Nanobody mutations against a fungal rhodanese domain-containing protein

The target is a rhodanese domain-containing protein from fungi.

Target sequence: MAVRYILPDELASIIKSDRVPWKDYCVVDVRDDDWHGGNIKGAHNSPSHGFLLKVDELVKDTKHVPLVIFHCALSQVRGPKAARIYAETRSLLQAEGEDIPHEILILRGGFSDFQAKFRDDPQLVENWDAEVWAAEWAI

Starting nanobody, numbered sequentially along the chain: EVQLVESGGGLVQPGGSLTLSCAASGFSVGINDMAWYRQAPGKKRELVAFIDDDGETDYMDSVKGRFTISRDNAKNSVYLQMNSLRAEDTAVYYCAALLESLPGFSWGQGTLVTVSS

Structure prediction before any mutation:
């Protein structure tokens, strides 16, 4: 299975559409202790530490979800790694002759880029905390 | 060329110990996630243990306290120390690497572990 990137605007369009989380798409946020300062609305946190041990359950829970989108803070390391682990695990758990269509996506720029663009939109970002972002950056 | 070669499997009595080795070539074990999987007859391949690029380790619940994953960067090898072996640990054990340059996991050919009295 191939994984590809999705842009923040593309994900925003999916979230604002009539698509239903965990039925039509699933956002998987693999941030660890840095899972602060907000999250994408409806995202499921599956921390990257220990992800390999828990990915079997995620695959079973998302078996019929056509779009599974992974991200971390920047989507440079943890997000792409989680997507690859998910893809391989889904192949390992797939029953012989079973092939349920789906796409595995990585949110380009991670939550950092997404919140910078959409932090003021409560349909896209929830629990946004300005103190977290002010403390880490001199804008 | 990426290659993973497992060794150290064999027949052992319940309660016994084995050390599995995985010799890697074509990449560095010290900067990639490495794992041991196993596949018992009639079962799907399952994760046993992993060691990430930071050296953090974790294990499936049934082997915690009995198995230890480790690596030796100088020998470019990963090990699985298996203690207090049970019949349920009988399987073919596979070394796996998650490399950024390749889709999916890179697998060895496996080494058979049989736990029998």

Structures and binding effects alike are computational calls about a modelled interface, not measurements.

1. Q: Does F105D, in the binder's CDR3, tend to improve or spoil binding?
A: It is predicted to spoil it badly. In the starting design, the F105 ring rests against I85 and E88 on a target helix. With aspartate, the binder cannot be placed reliably. A likely reason is that the mutation removes nonpolar surface and puts a negative charge beside the target's acidic E88.

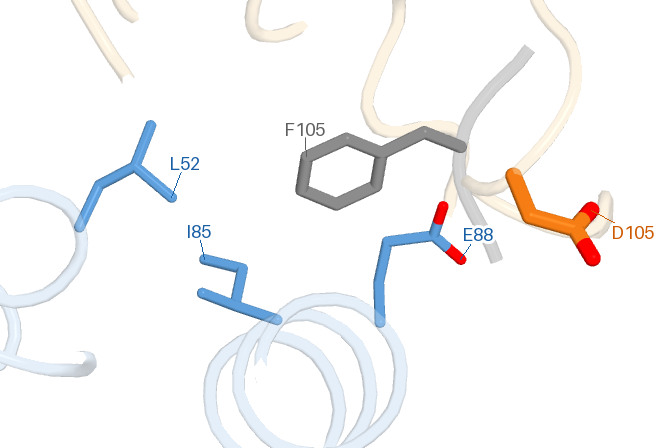
F105D overlaid on the earlier pose, with the old side chain gray, the new one orange, and target L52, I85 and E88 blue. Each close-up shows one of several predicted models, with close polar atoms joined by dashes; a bond that most other predictions lack is treated as absent in the text.

2. Q: What does F105N, at the same position, do to binding?
A: It greatly impairs predicted binding, again leaving the binder's placement uncertain. Asparagine is neutral, so charge repulsion cannot explain both candidates. Losing the large ring against target I85 is the more plausible common cause.

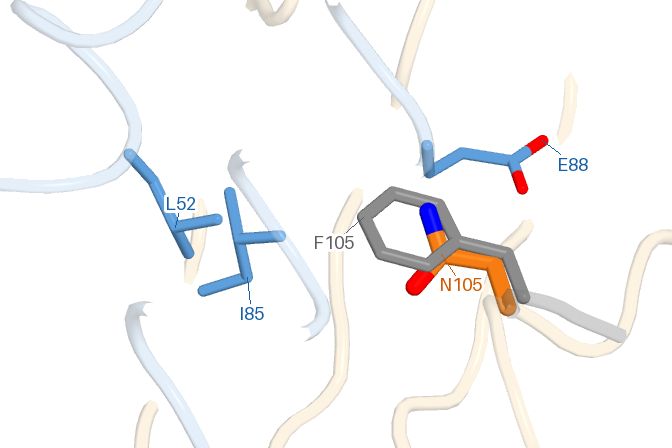
F105N with target L52, I85 and E88.

3. Q: Does L102Q, in the binder's CDR3, hurt or help?
A: Neither, by prediction. The leucine only grazes target R84, while the glutamine candidate makes a backbone hydrogen bond to it. That bond brings no evident advantage, and the starting design remains the best design so far.

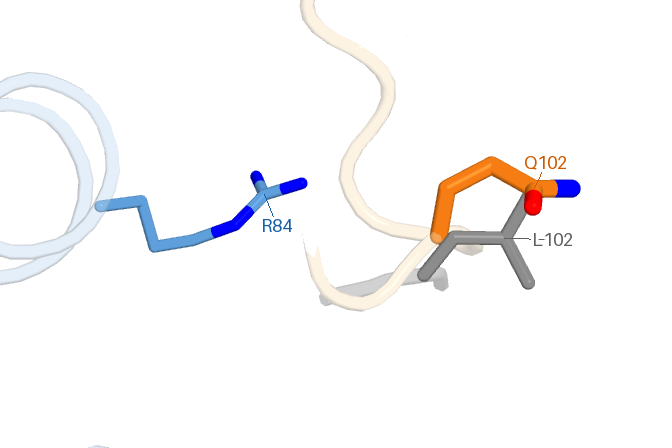
L102Q with target R84.

4. Q: How would you characterise the outcome of F50K, in the binder's CDR2?
A: Predicted binding is severely impaired. F50 lies against target G50, L52 and L53, and with lysine no dependable binding arrangement emerges. This nonpolar patch probably suits an aromatic ring far better than a charged group, which is costly to shield from water.

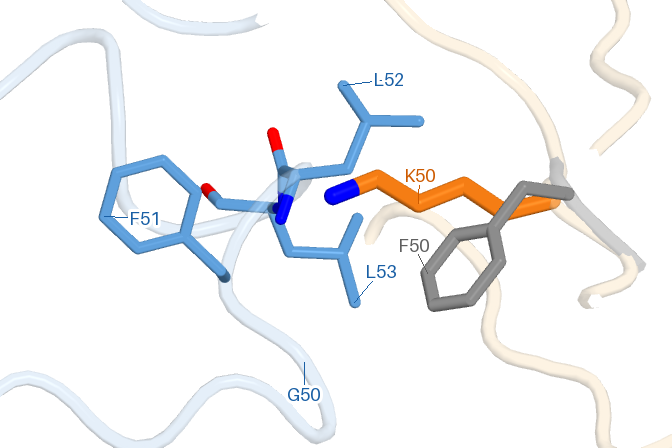
F50K overlaid on the earlier pose, with target G50, F51, L52 and L53.

5. Q: Could you tell me whether D53F, in the binder's CDR2, improves or spoils binding?
A: It is expected to spoil it. The aspartate makes only marginal contact with target K81, and the phenylalanine finds no lasting partner. The mutation may give up a loose electrostatic attraction without burying the ring in return.

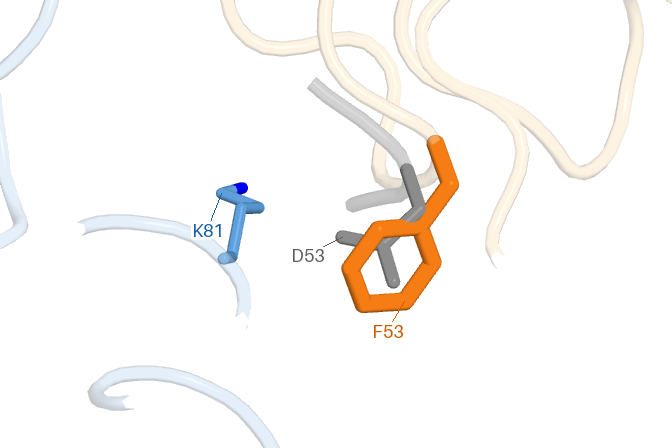
D53F with target K81.

6. Q: What do F50R and E56G, together in the binder's CDR2, do to binding?
A: They impair predicted binding. Beforehand, F50 covers target G50, L52 and L53, and E56 leans on target H49. Afterwards, the complex is too uncertain to assign contacts. The result fits the idea that this patch disfavors charge at binder position 50, but the glycine's share cannot be separated.

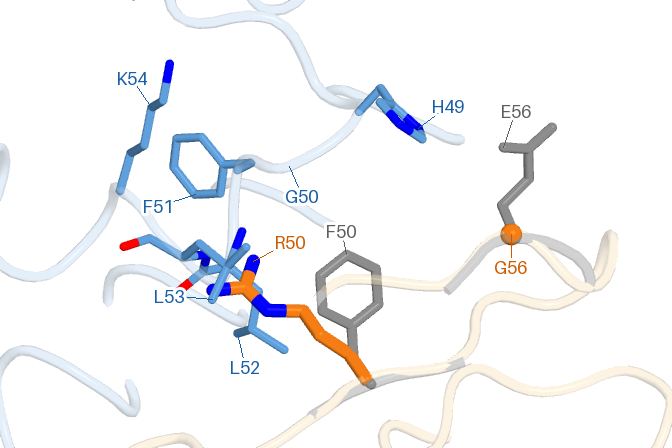
F50R and E56G overlaid on the earlier pose, with target H49, G50, F51, L52, L53 and K54.

7. Q: Do D58M in the binder's CDR2 and G104H in its CDR3 jointly hurt or help?
A: They are predicted to help. D58 contacts only target L53, whereas the longer, nonpolar methionine also reaches target H49 and G50. H104 hydrogen-bonds to target E88, which the glycine merely brushes. Binder D33 and L98 lose their packing against target K81. Either mutation could drive the gain, and both pass into the best design so far.

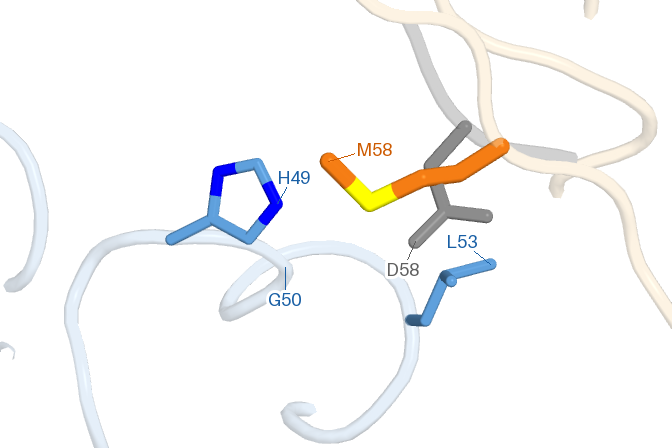
D58M with target H49, G50 and L53.

8. Q: What is the binding outcome of T57P, in the binder's CDR2?
A: Predicted binding is greatly improved. Neither threonine nor proline keeps a contact with the target, so this residue's own contacts do not explain the gain. Nearby, binder M60 now meets target L53. Proline restricts the backbone and may hold the loop in a favorable shape. T57P is carried forward.

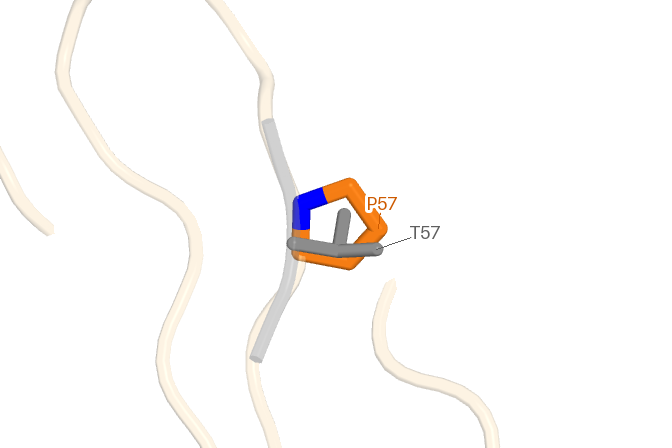
T57P, with no target residue near enough to draw.

9. Q: Does L102Q, in the CDR3 of this updated binder, tend to improve or spoil binding?
A: It seems to do neither in the prediction. Leucine and glutamine both just skim target R84, suggesting that this side chain contributes little. The best design so far keeps its leucine.

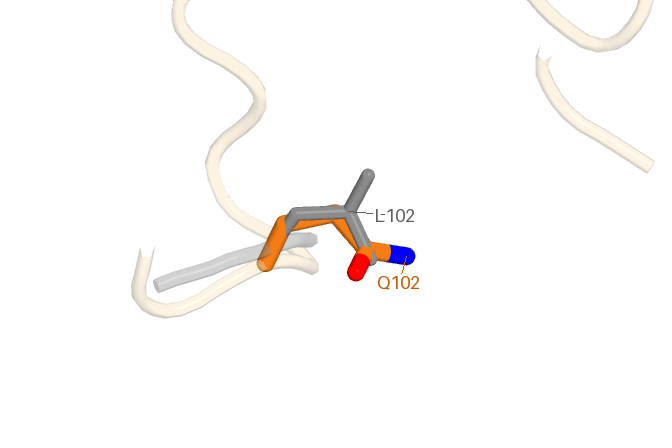
L102Q, with no target residue near enough to draw.

10. Q: What do D33F and A35G, both in the binder's CDR1, do to binding?
A: They impair computed binding. Position 33 trades a salt bridge with target K81 for packing against target L52, while position 35 loses its faint contact with that leucine. Binder D52 takes over the salt bridge, but binder W107 loses its hydrogen bond to target E88. Neither mutation can be blamed alone, and neither is kept.

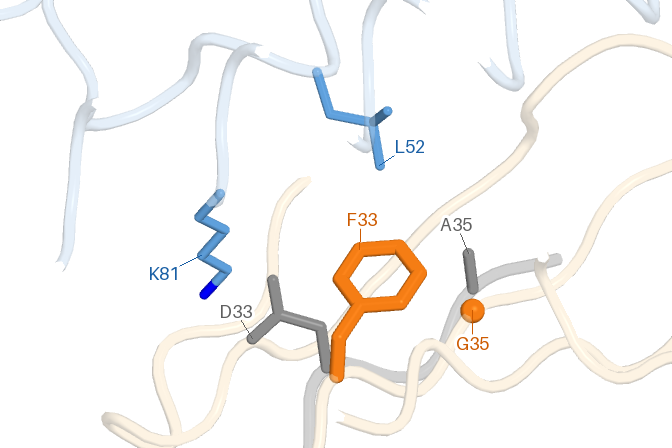
D33F and A35G with target L52 and K81.

11. Q: Does pairing E56T in the binder's CDR2 with F105R in its CDR3 hurt or help?
A: It is predicted to hurt greatly. R105 gains a salt bridge and a backbone hydrogen bond with target E88, plus a hydrogen bond to target T89, but gives up target I85. T56 lacks the glutamate's hydrogen bond to target H49. Binder H104 and W107 lose their hydrogen bonds to target E88, and W107 also leaves target L92. The new polar contacts apparently cannot repay these losses.

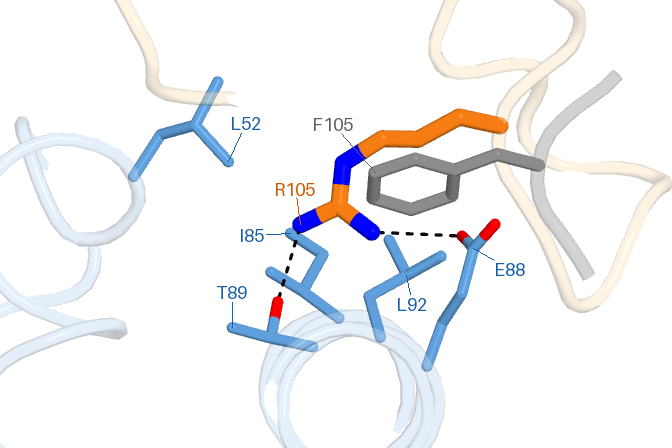
F105R with target L52, I85, E88, T89 and L92.

12. Q: How would you characterise binding after H104R, in the binder's CDR3?
A: Predicted binding is essentially unchanged. A salt bridge replaces the histidine's hydrogen bond to target E88, and binder F105 gains a backbone hydrogen bond to the same residue. Either polar side chain seems acceptable here, and H104 stays.

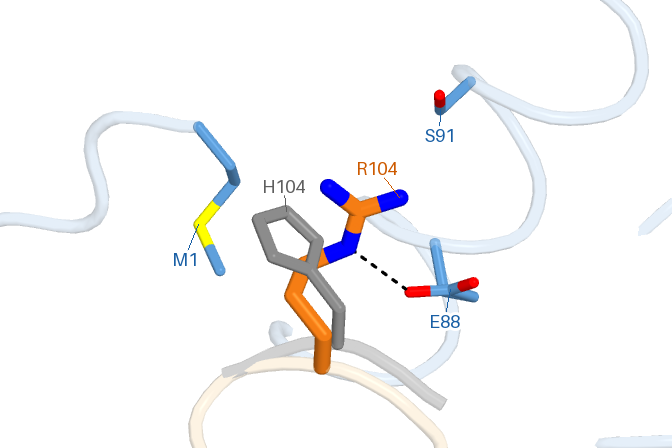
H104R with target M1, E88 and S91.

13. Q: Could you tell me whether A35L, in the binder's CDR1, improves or spoils binding?
A: It is expected to improve it. Alanine scarcely reaches target L52, while leucine settles against it, plausibly filling a nonpolar gap. Binder Y37 also meets target L92, and binder F105 gains a backbone hydrogen bond to target E88, although binder H104 loses its hydrogen bond there. A35L joins the best design so far.

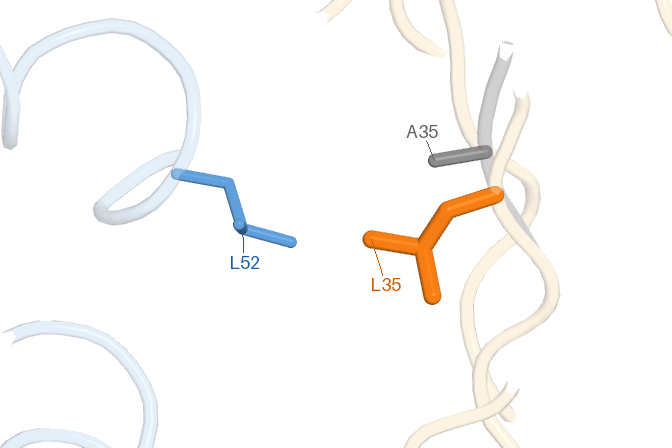
A35L with target L52.

14. Q: What do E56D in the binder's CDR2 and F105I in its CDR3 do to binding?
A: Together they impair modelled binding. Either acid at position 56 only brushes target H49. Isoleucine retains the contacts with target E88 but misses target I85. Binder H104 regains its hydrogen bond to E88, while binder W107 loses its own and binder Y37 parts from target L92. A smaller, branched side chain may be a poor substitute for the ring, though F105I is not tested alone.

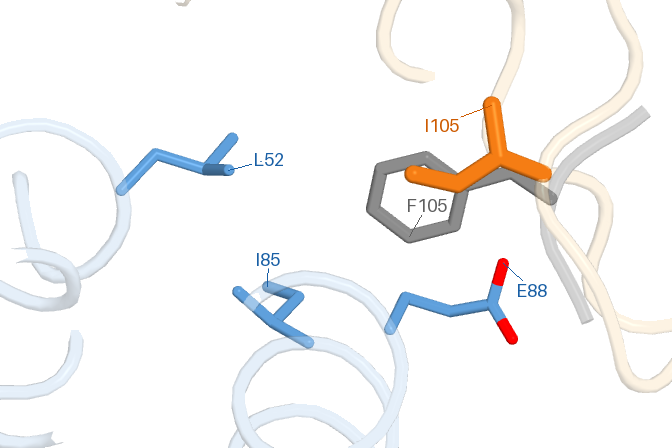
F105I with target L52, I85 and E88.

15. Q: Do M58Y in the binder's CDR2 and E100Y in its CDR3 together hurt or help?
A: They are predicted to hurt. Y58 keeps the methionine's contacts with target H49 and L53, adding contact with target G50 and a hydrogen bond to H49. Position 100 retains its backbone hydrogen bond to target R84. These contacts do not explain the decline, and neither mutation is kept.

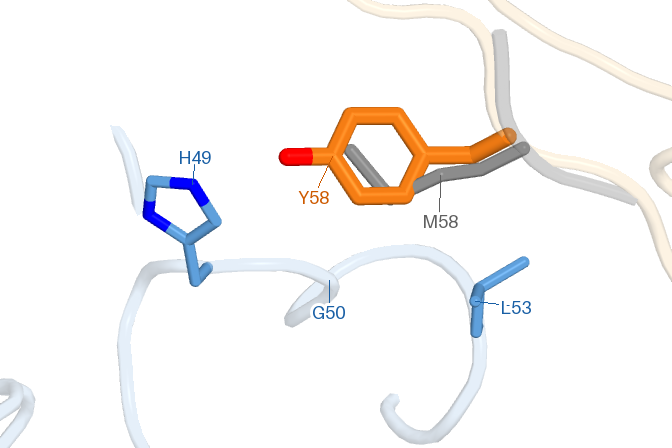
M58Y with target H49, G50 and L53.

The best design overall carries A35L, T57P, D58M and G104H. It is predicted to bind far better than the starting nanobody, and its interface is modelled with confidence.

Final sequence: EVQLVESGGGLVQPGGSLTLSCAASGFSVGINDMLWYRQAPGKKRELVAFIDDDGEPMYMDSVKGRFTISRDNAKNSVYLQMNSLRAEDTAVYYCAALLESLPHFSWGQGTLVTVSS

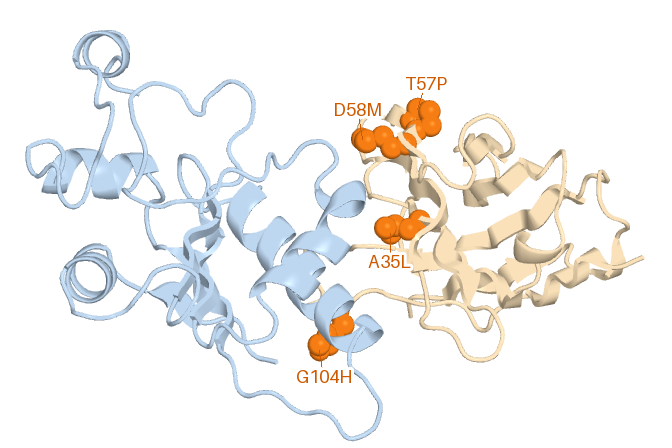
The whole final complex, with the target pale blue, the binder pale orange and the side chains that differ from the start as orange spheres.

The predictions favor a binder that covers target L52 and L53 with nonpolar side chains. Binder L35, L47, F50, M58 and M60 do this, with proline at 57 apparently helping indirectly. Along the target helix, they favor phenylalanine at binder position 105 over every alternative tried, with binder L98 sharing the contact with target I85. The binder's framework also takes part: Y37, R45 and W107 meet target L92, and K44 meets target L93.

The favored design surrounds this packing with a salt bridge from binder D33 to target K81, a hydrogen bond from binder W107 to target E88, and backbone hydrogen bonds between binder L99, E100 and L102 and target R84. Binder position 102 accepts leucine or glutamine, and 104 accepts histidine or arginine. The predictions argue against positive charge at binder position 50, phenylalanine at 53, and polar or charged residues at 105. They give no reason to trade the nonpolar core for extra hydrogen bonds or salt bridges.